# Mutating a minibinder against a nucleotidyltransferase domain

The target is a bacterial protein containing a polymerase beta nucleotidyltransferase domain.

Target sequence: MNLIKSIQRTIKKDSRVVFAYLYGSVLEGDKYRDIDIGIYITEGHDPFIVSSNIETALSAETGISPDNFDIRVINQVSSLLYLRRVINGQLLVDKDLDLRGDFIESFSMQYRESEGVLMEAYRCI

The binder has 64 residues and three helices.

Starting sequence: SEQFREAIKALVREFIIDGIDDPAEREELGKEFLEAVLELLAPFGNIEQIKKVTEEVLDEALNQ

Computed backbone of the complex, before any changes:
């Protein structure tokens, strides 16, 4: 079982995860230091608890040190460049196509709005 | 140009800082931010001023 398939299977088993992306240097084929995963979870769960649970499960399944996993809940992340890195990565799990589509559309609208703010400010140079 | 500088500051917060605590990650995102700004604005000119102001704002915001 290759690493990505093991990660997909492990994360898919967690009923709290709605969708998840693999991103960062592991996708670029480099000798990686961290395995970066962004997860969108159902409401009513503590992001720290969920991310810690998944880190532990991934370590147990893969034999890789938990310190090598960077699991981040993305439900409330507002950093637009971080989110761009995540959604341009590899989709691992998608249990709700419409919810994920709405998330991506919201990001795209915010990104475009911010570009508009920058264009307007440029006119004041 | 003060209005442009203030817009860059606000966008650095929105694009990079909020939700990101790791300095190395912020530095990587800062490089991506500069590239995105230049890609958007370079067709309109003032590339050296845009780059200078953006790099100054990034340095102030991210290298604390």

The site has two parts. One includes target S79, L80, L81, Y82 and R85, with R72 on a neighboring strand. The other follows the target's C-terminal helix from Y111 through L118, M119 and Y122 to the chain end at I125.

All structures and binding changes here are computed, not measured. Each mutant is made from and compared with the baseline, the best design so far. Mutations always refer to the binder.

## I50V

For the I50V mutant, predicted binding strength persists, and the baseline stays. Position 50, in helix 3, rests against target Y122 as either isoleucine or valine, so the extra carbon appears dispensable. New contacts elsewhere, including a salt bridge from binder E32 to target R84, bring no net gain.

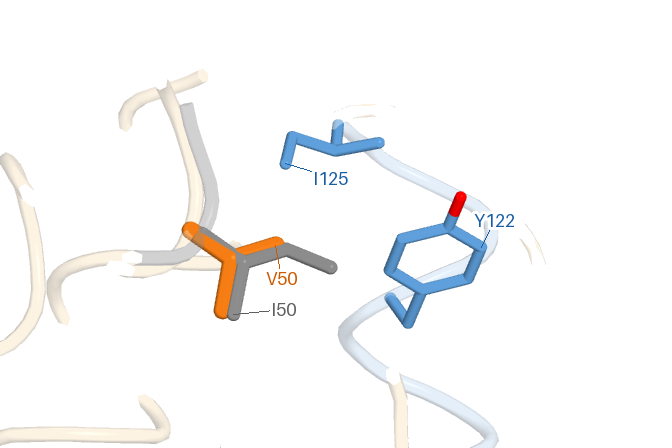
I50V beside target Y122 and I125, with the old side chain gray, the new one orange and target residues blue. Each close-up shows one of several predicted models, with close polar atoms joined by dashes; some don't hold up in repeat predictions, and the text doesn't count them.

## E14K+K51R

E14K+K51R seems to help predicted binding and becomes the baseline. In helix 1, lysine 14 keeps the glutamate's contact with target L80 but gives up its hydrogen bond to target S114. Position 51, in helix 3, has no lasting target contact either way. These contacts do not explain the gain, and neither mutation can be credited alone.

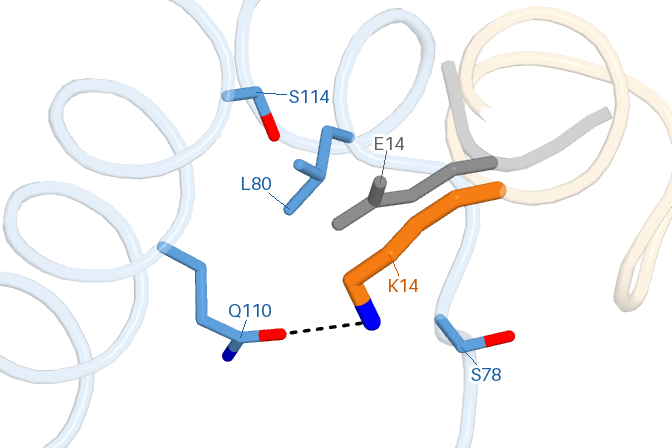
E14K near target L80 and S114.

## F33Y

In the F33Y mutant, the modelled hold on the target is weaker, so F33 stays. Both rings meet target L81 from helix 2, but with tyrosine, binder F15 and D18 lose backbone hydrogen bonds to target L81 and S79, and binder K14 leaves target L80. The added hydroxyl may fit poorly in this nonpolar setting and shift its neighbors.

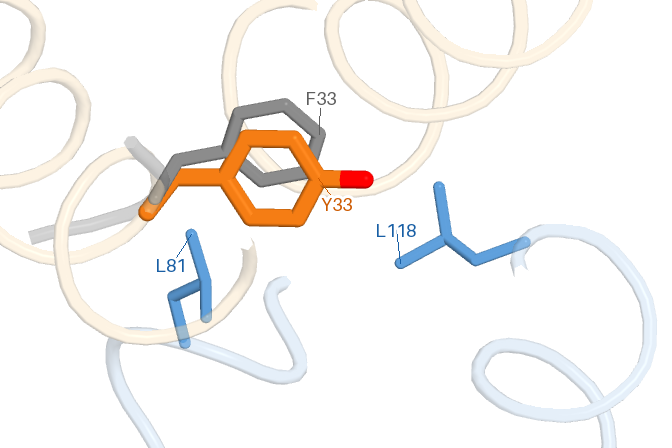
F33Y with target L81 and L118.

## A36V

Introducing A36V raises predicted binding greatly, and the mutation is carried forward. Alanine 36, in helix 2, only grazes target R84 and Y111. Valine adds an equally light touch on target L81. It may fill spare room at the interface, although such faint contacts hardly account for so large a gain.

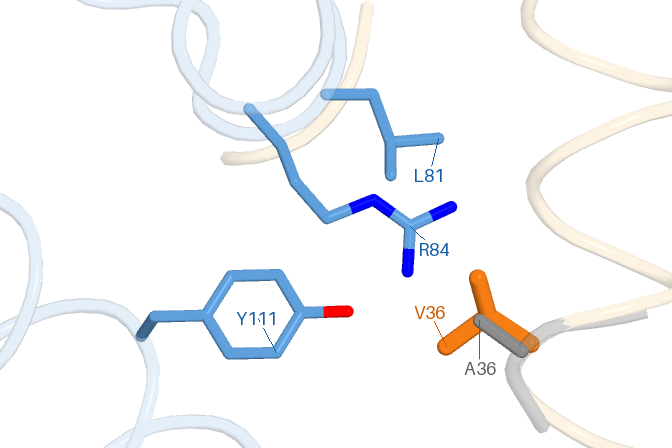
A36V among target L81, R84 and Y111.

## S1K+F33M

For S1K+F33M, computed binding strength shrinks sharply, and both mutations are dropped. The binder's N-terminal serine hydrogen-bonds to the backbone of target C124, whereas lysine merely brushes that residue. Methionine 33 still reaches target L81, but replaces a flat ring with a flexible chain. Binder N46 and Q49 also leave target I125. Either mutation could be responsible.

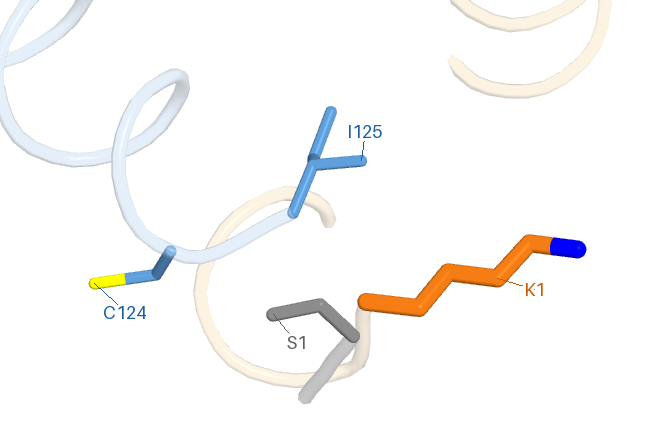
S1K near target C124 and I125.

## Q3M+I16M+E32K

Q3M+I16M+E32K seems to hurt predicted binding badly and is set aside. In helix 1, position 3 keeps its contact with target C124, and position 16 remains marginal. In helix 2, E32 lies against target L81 and R85 and forms a salt bridge with target R84, while lysine retains only a slight contact with L81. Charge repulsion is a plausible cause, though not isolated here.

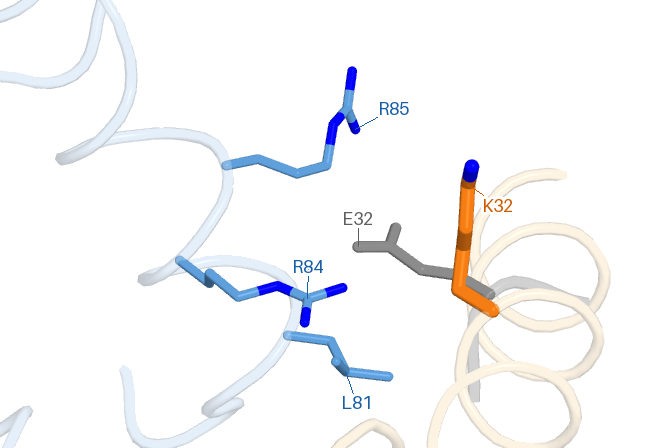
E32K with target L81, R84 and R85.

## F33I

In the F33I mutant, the predicted hold is far weaker, and the baseline stands. Phenylalanine sits against target L81, but with isoleucine the binder cannot be placed reliably. Since tyrosine also fares worse, as does the mutant containing methionine, the position seems to need phenylalanine's shape as well as its hydrophobicity.

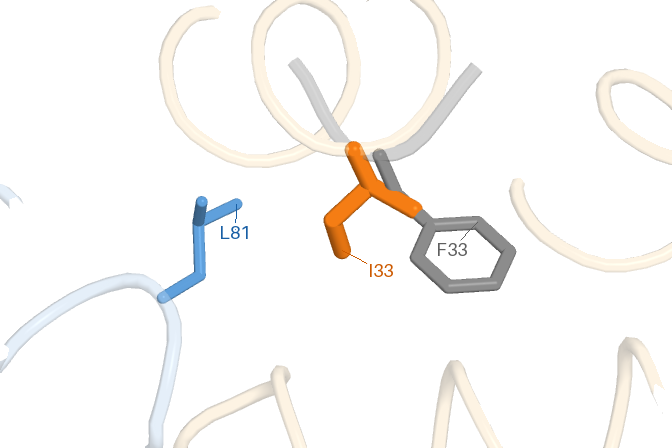
F33I beside target L81.

## E32R

Introducing E32R lowers expected binding steeply, so E32 stays. Like lysine, arginine loses the salt bridge to target R84 and the contact with target R85, and only skims target L81. This single mutation supports the inference that the target's paired arginines favor an acidic partner.

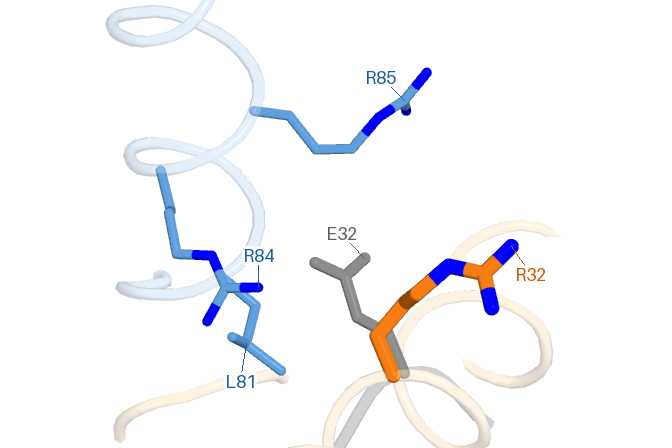
E32R with target L81, R84 and R85.

## S1I+F33I+F44Y

For S1I+F33I+F44Y, predicted binding strength falls a long way, and nothing is kept. In the baseline, binder S1 bonds to target C124, F33 meets target L81, and F44, in a loop, lies against target M119 and Y122. The mutant has no dependable placement. F33I does similar damage alone, so little can be learned about the other two mutations.

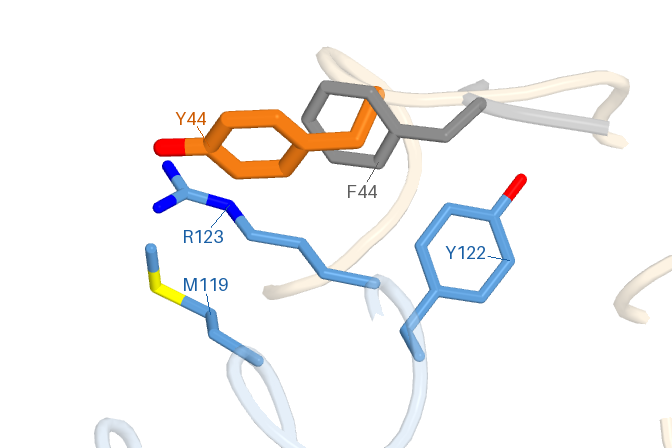
F44Y near target M119, Y122 and R123.

## F15Y+E28D

F15Y+E28D seems to hurt modelled binding and is not adopted. Binder F15, in helix 1, nestles among target L80, L81, Y111 and S114. Tyrosine keeps these neighbors and adds a hydrogen bond to S114, but the backbone bond to L81 disappears, as does that between binder D18 and target S79. Position 28, in helix 2, grazes target R85 either way. An added hydrogen bond evidently does not guarantee a gain.

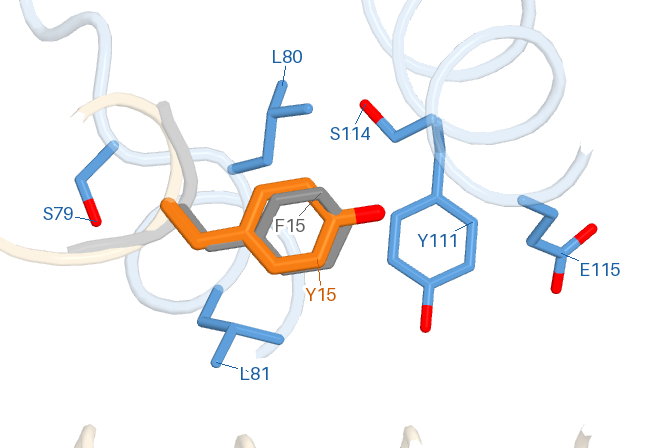
F15Y among target S79, L80, L81, Y111 and S114.

## G19L+E32G

In the G19L+E32G mutant, the computed hold is much weaker, and the baseline remains. No trustworthy arrangement of the complex emerges. Glycine 19, in a loop close to target S78, may allow a turn that leucine resists. Glycine at 32 removes the acid that pairs with target R84 and may loosen helix 2. The two effects cannot be separated.

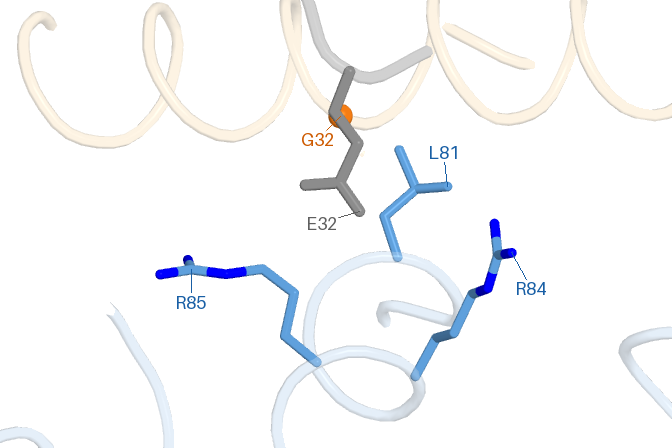
E32G near target L81, R84 and R85.

## E28D+Q49K

Introducing E28D+Q49K raises predicted binding, giving a new baseline. Aspartate 28 forms a salt bridge with target R85, which the baseline's glutamate scarcely reaches. In helix 3, lysine 49 keeps the glutamine's contact with target I125 and adds a hydrogen bond to its backbone. Both are plausible contributors, but E28D makes no such bridge alongside F15Y, so its effect appears to depend on context.

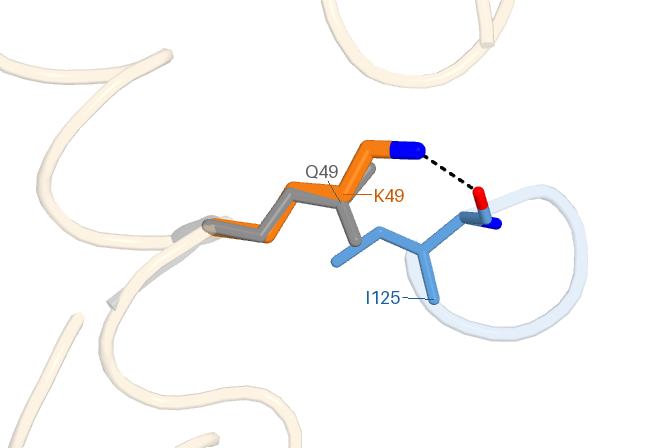
Q49K beside target I125.

## F4W+R13H+I16V

For F4W+R13H+I16V, predicted binding strength grows, and all three helix 1 mutations are carried forward. F4 touches target A121, Y122 and I125, whereas the larger tryptophan lies against C124 and I125. Position 13 has no stable target contact, and position 16 stays at the fringe of target S79 and L81. Binder I8, L11 and K14 gain contacts with target Y122, V117 and S114, respectively, while binder L40 and L41 leave target L118. The gain may come from this broader resettling.

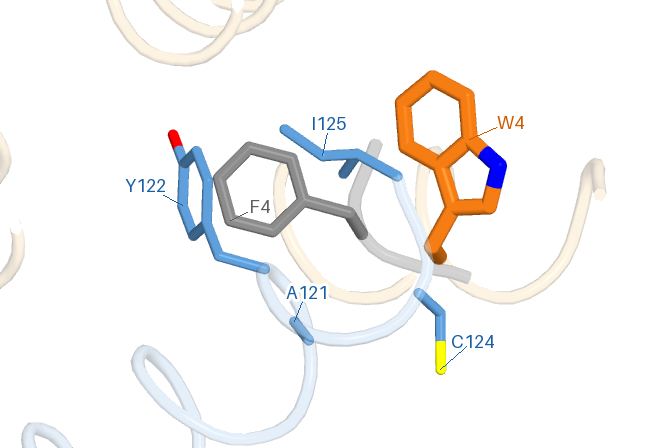
F4W with target A121, Y122, C124 and I125.

## I20F+T54V

I20F+T54V seems to hurt predicted binding severely and is discarded. In the loop after helix 1, phenylalanine 20 keeps the isoleucine's contacts with target S79 and Y82 and also reaches target R72. In helix 3, valine 54 resembles threonine in shape but lacks the hydroxyl that bonds to target Y122. Losing that bond may matter, though the bulkier loop residue could also be at fault.

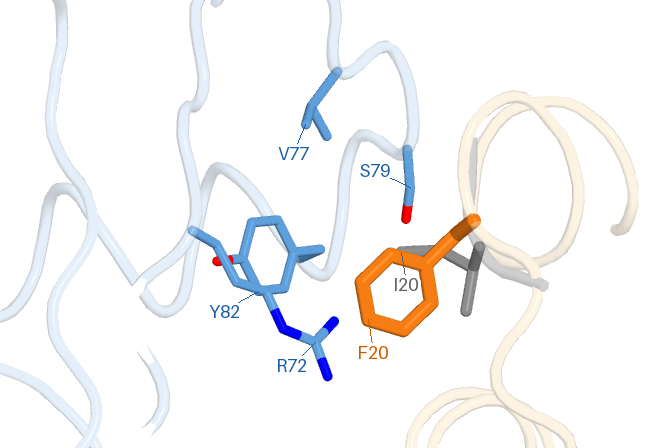
I20F among target R72, V77, S79 and Y82.

## L11D+F15Y+I50T

In the L11D+F15Y+I50T mutant, the expected hold is far weaker, with no reliable placement, and the baseline is retained. Binder L11, in helix 1, normally covers target S114, V117 and L118, where aspartate would bury a charge. The other mutations add hydroxyls at position 15, beside target L80 and L81, and position 50, beside target Y122. All three make nonpolar contacts more polar, a likely but shared cause.

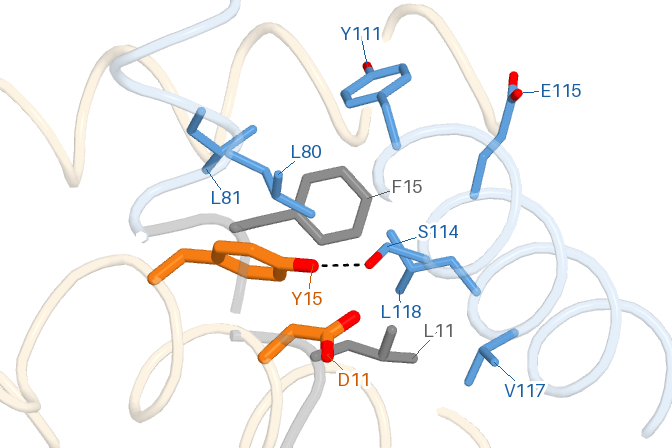
F15Y and L11D near target L80, L81, Y111, S114, V117 and L118.

## W4F+I47M+I50V

Introducing W4F+I47M+I50V leaves predicted binding essentially intact, and the baseline stays. Phenylalanine 4 returns to target A121 and Y122, keeping I125 and leaving C124. In helix 3, position 47 makes no persistent target contact, and valine 50 still meets target Y122. Since I50V is also neutral alone, tryptophan may not be essential to the earlier gain.

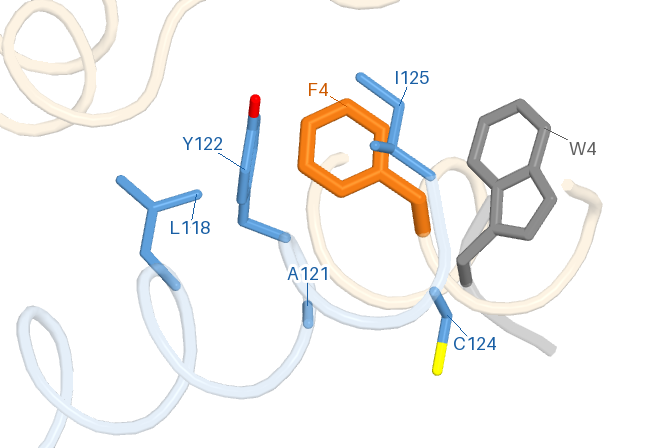
W4F with target A121, Y122, C124 and I125.

## The resulting design

The best design carries F4W, R13H, E14K, I16V, E28D, A36V, Q49K and K51R. It is predicted to bind far better than the starting design, and its interface is modelled with confidence.

Final sequence: SEQWREAIKALVHKFVIDGIDDPAEREDLGKEFLEVVLELLAPFGNIEKIRKVTEEVLDEALNQ

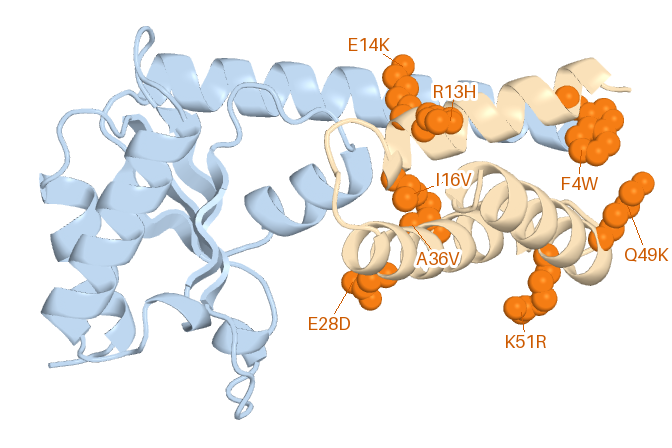
The whole final complex, with the target pale blue, the binder pale orange and side chains that differ from the start as orange spheres.

## What the target wants from a binder

The predictions favor a nonpolar center. Binder F15 and F33 meet target L81 and L118, while binder L11, L29, V37, L40 and L41 extend the cover to target Y82, V117, M119 and Y122. Phenylalanine is the preferred residue among those tried at 33, and valine clearly outperforms alanine at 36. There is apparent latitude at 4, for phenylalanine or tryptophan, and at 50, for isoleucine or valine.

Around this center, the predictions favor acids at binder positions 25, 28 and 32, facing target R72, R85 and R84, with the firmest evidence at 32. The best model also has backbone hydrogen bonds from binder K14, F15 and D18 to target S79 through L81. At the other end, binder K49 bonds to target I125 and binder T54 to target Y122, though neither is tested alone.

The predictions argue most directly against a positive charge at 32 and against tyrosine or isoleucine at 33. Combined mutants also suggest avoiding added polarity at 11 and 15, and caution with larger residues at 19 and 20 or loss of the hydroxyl at 54.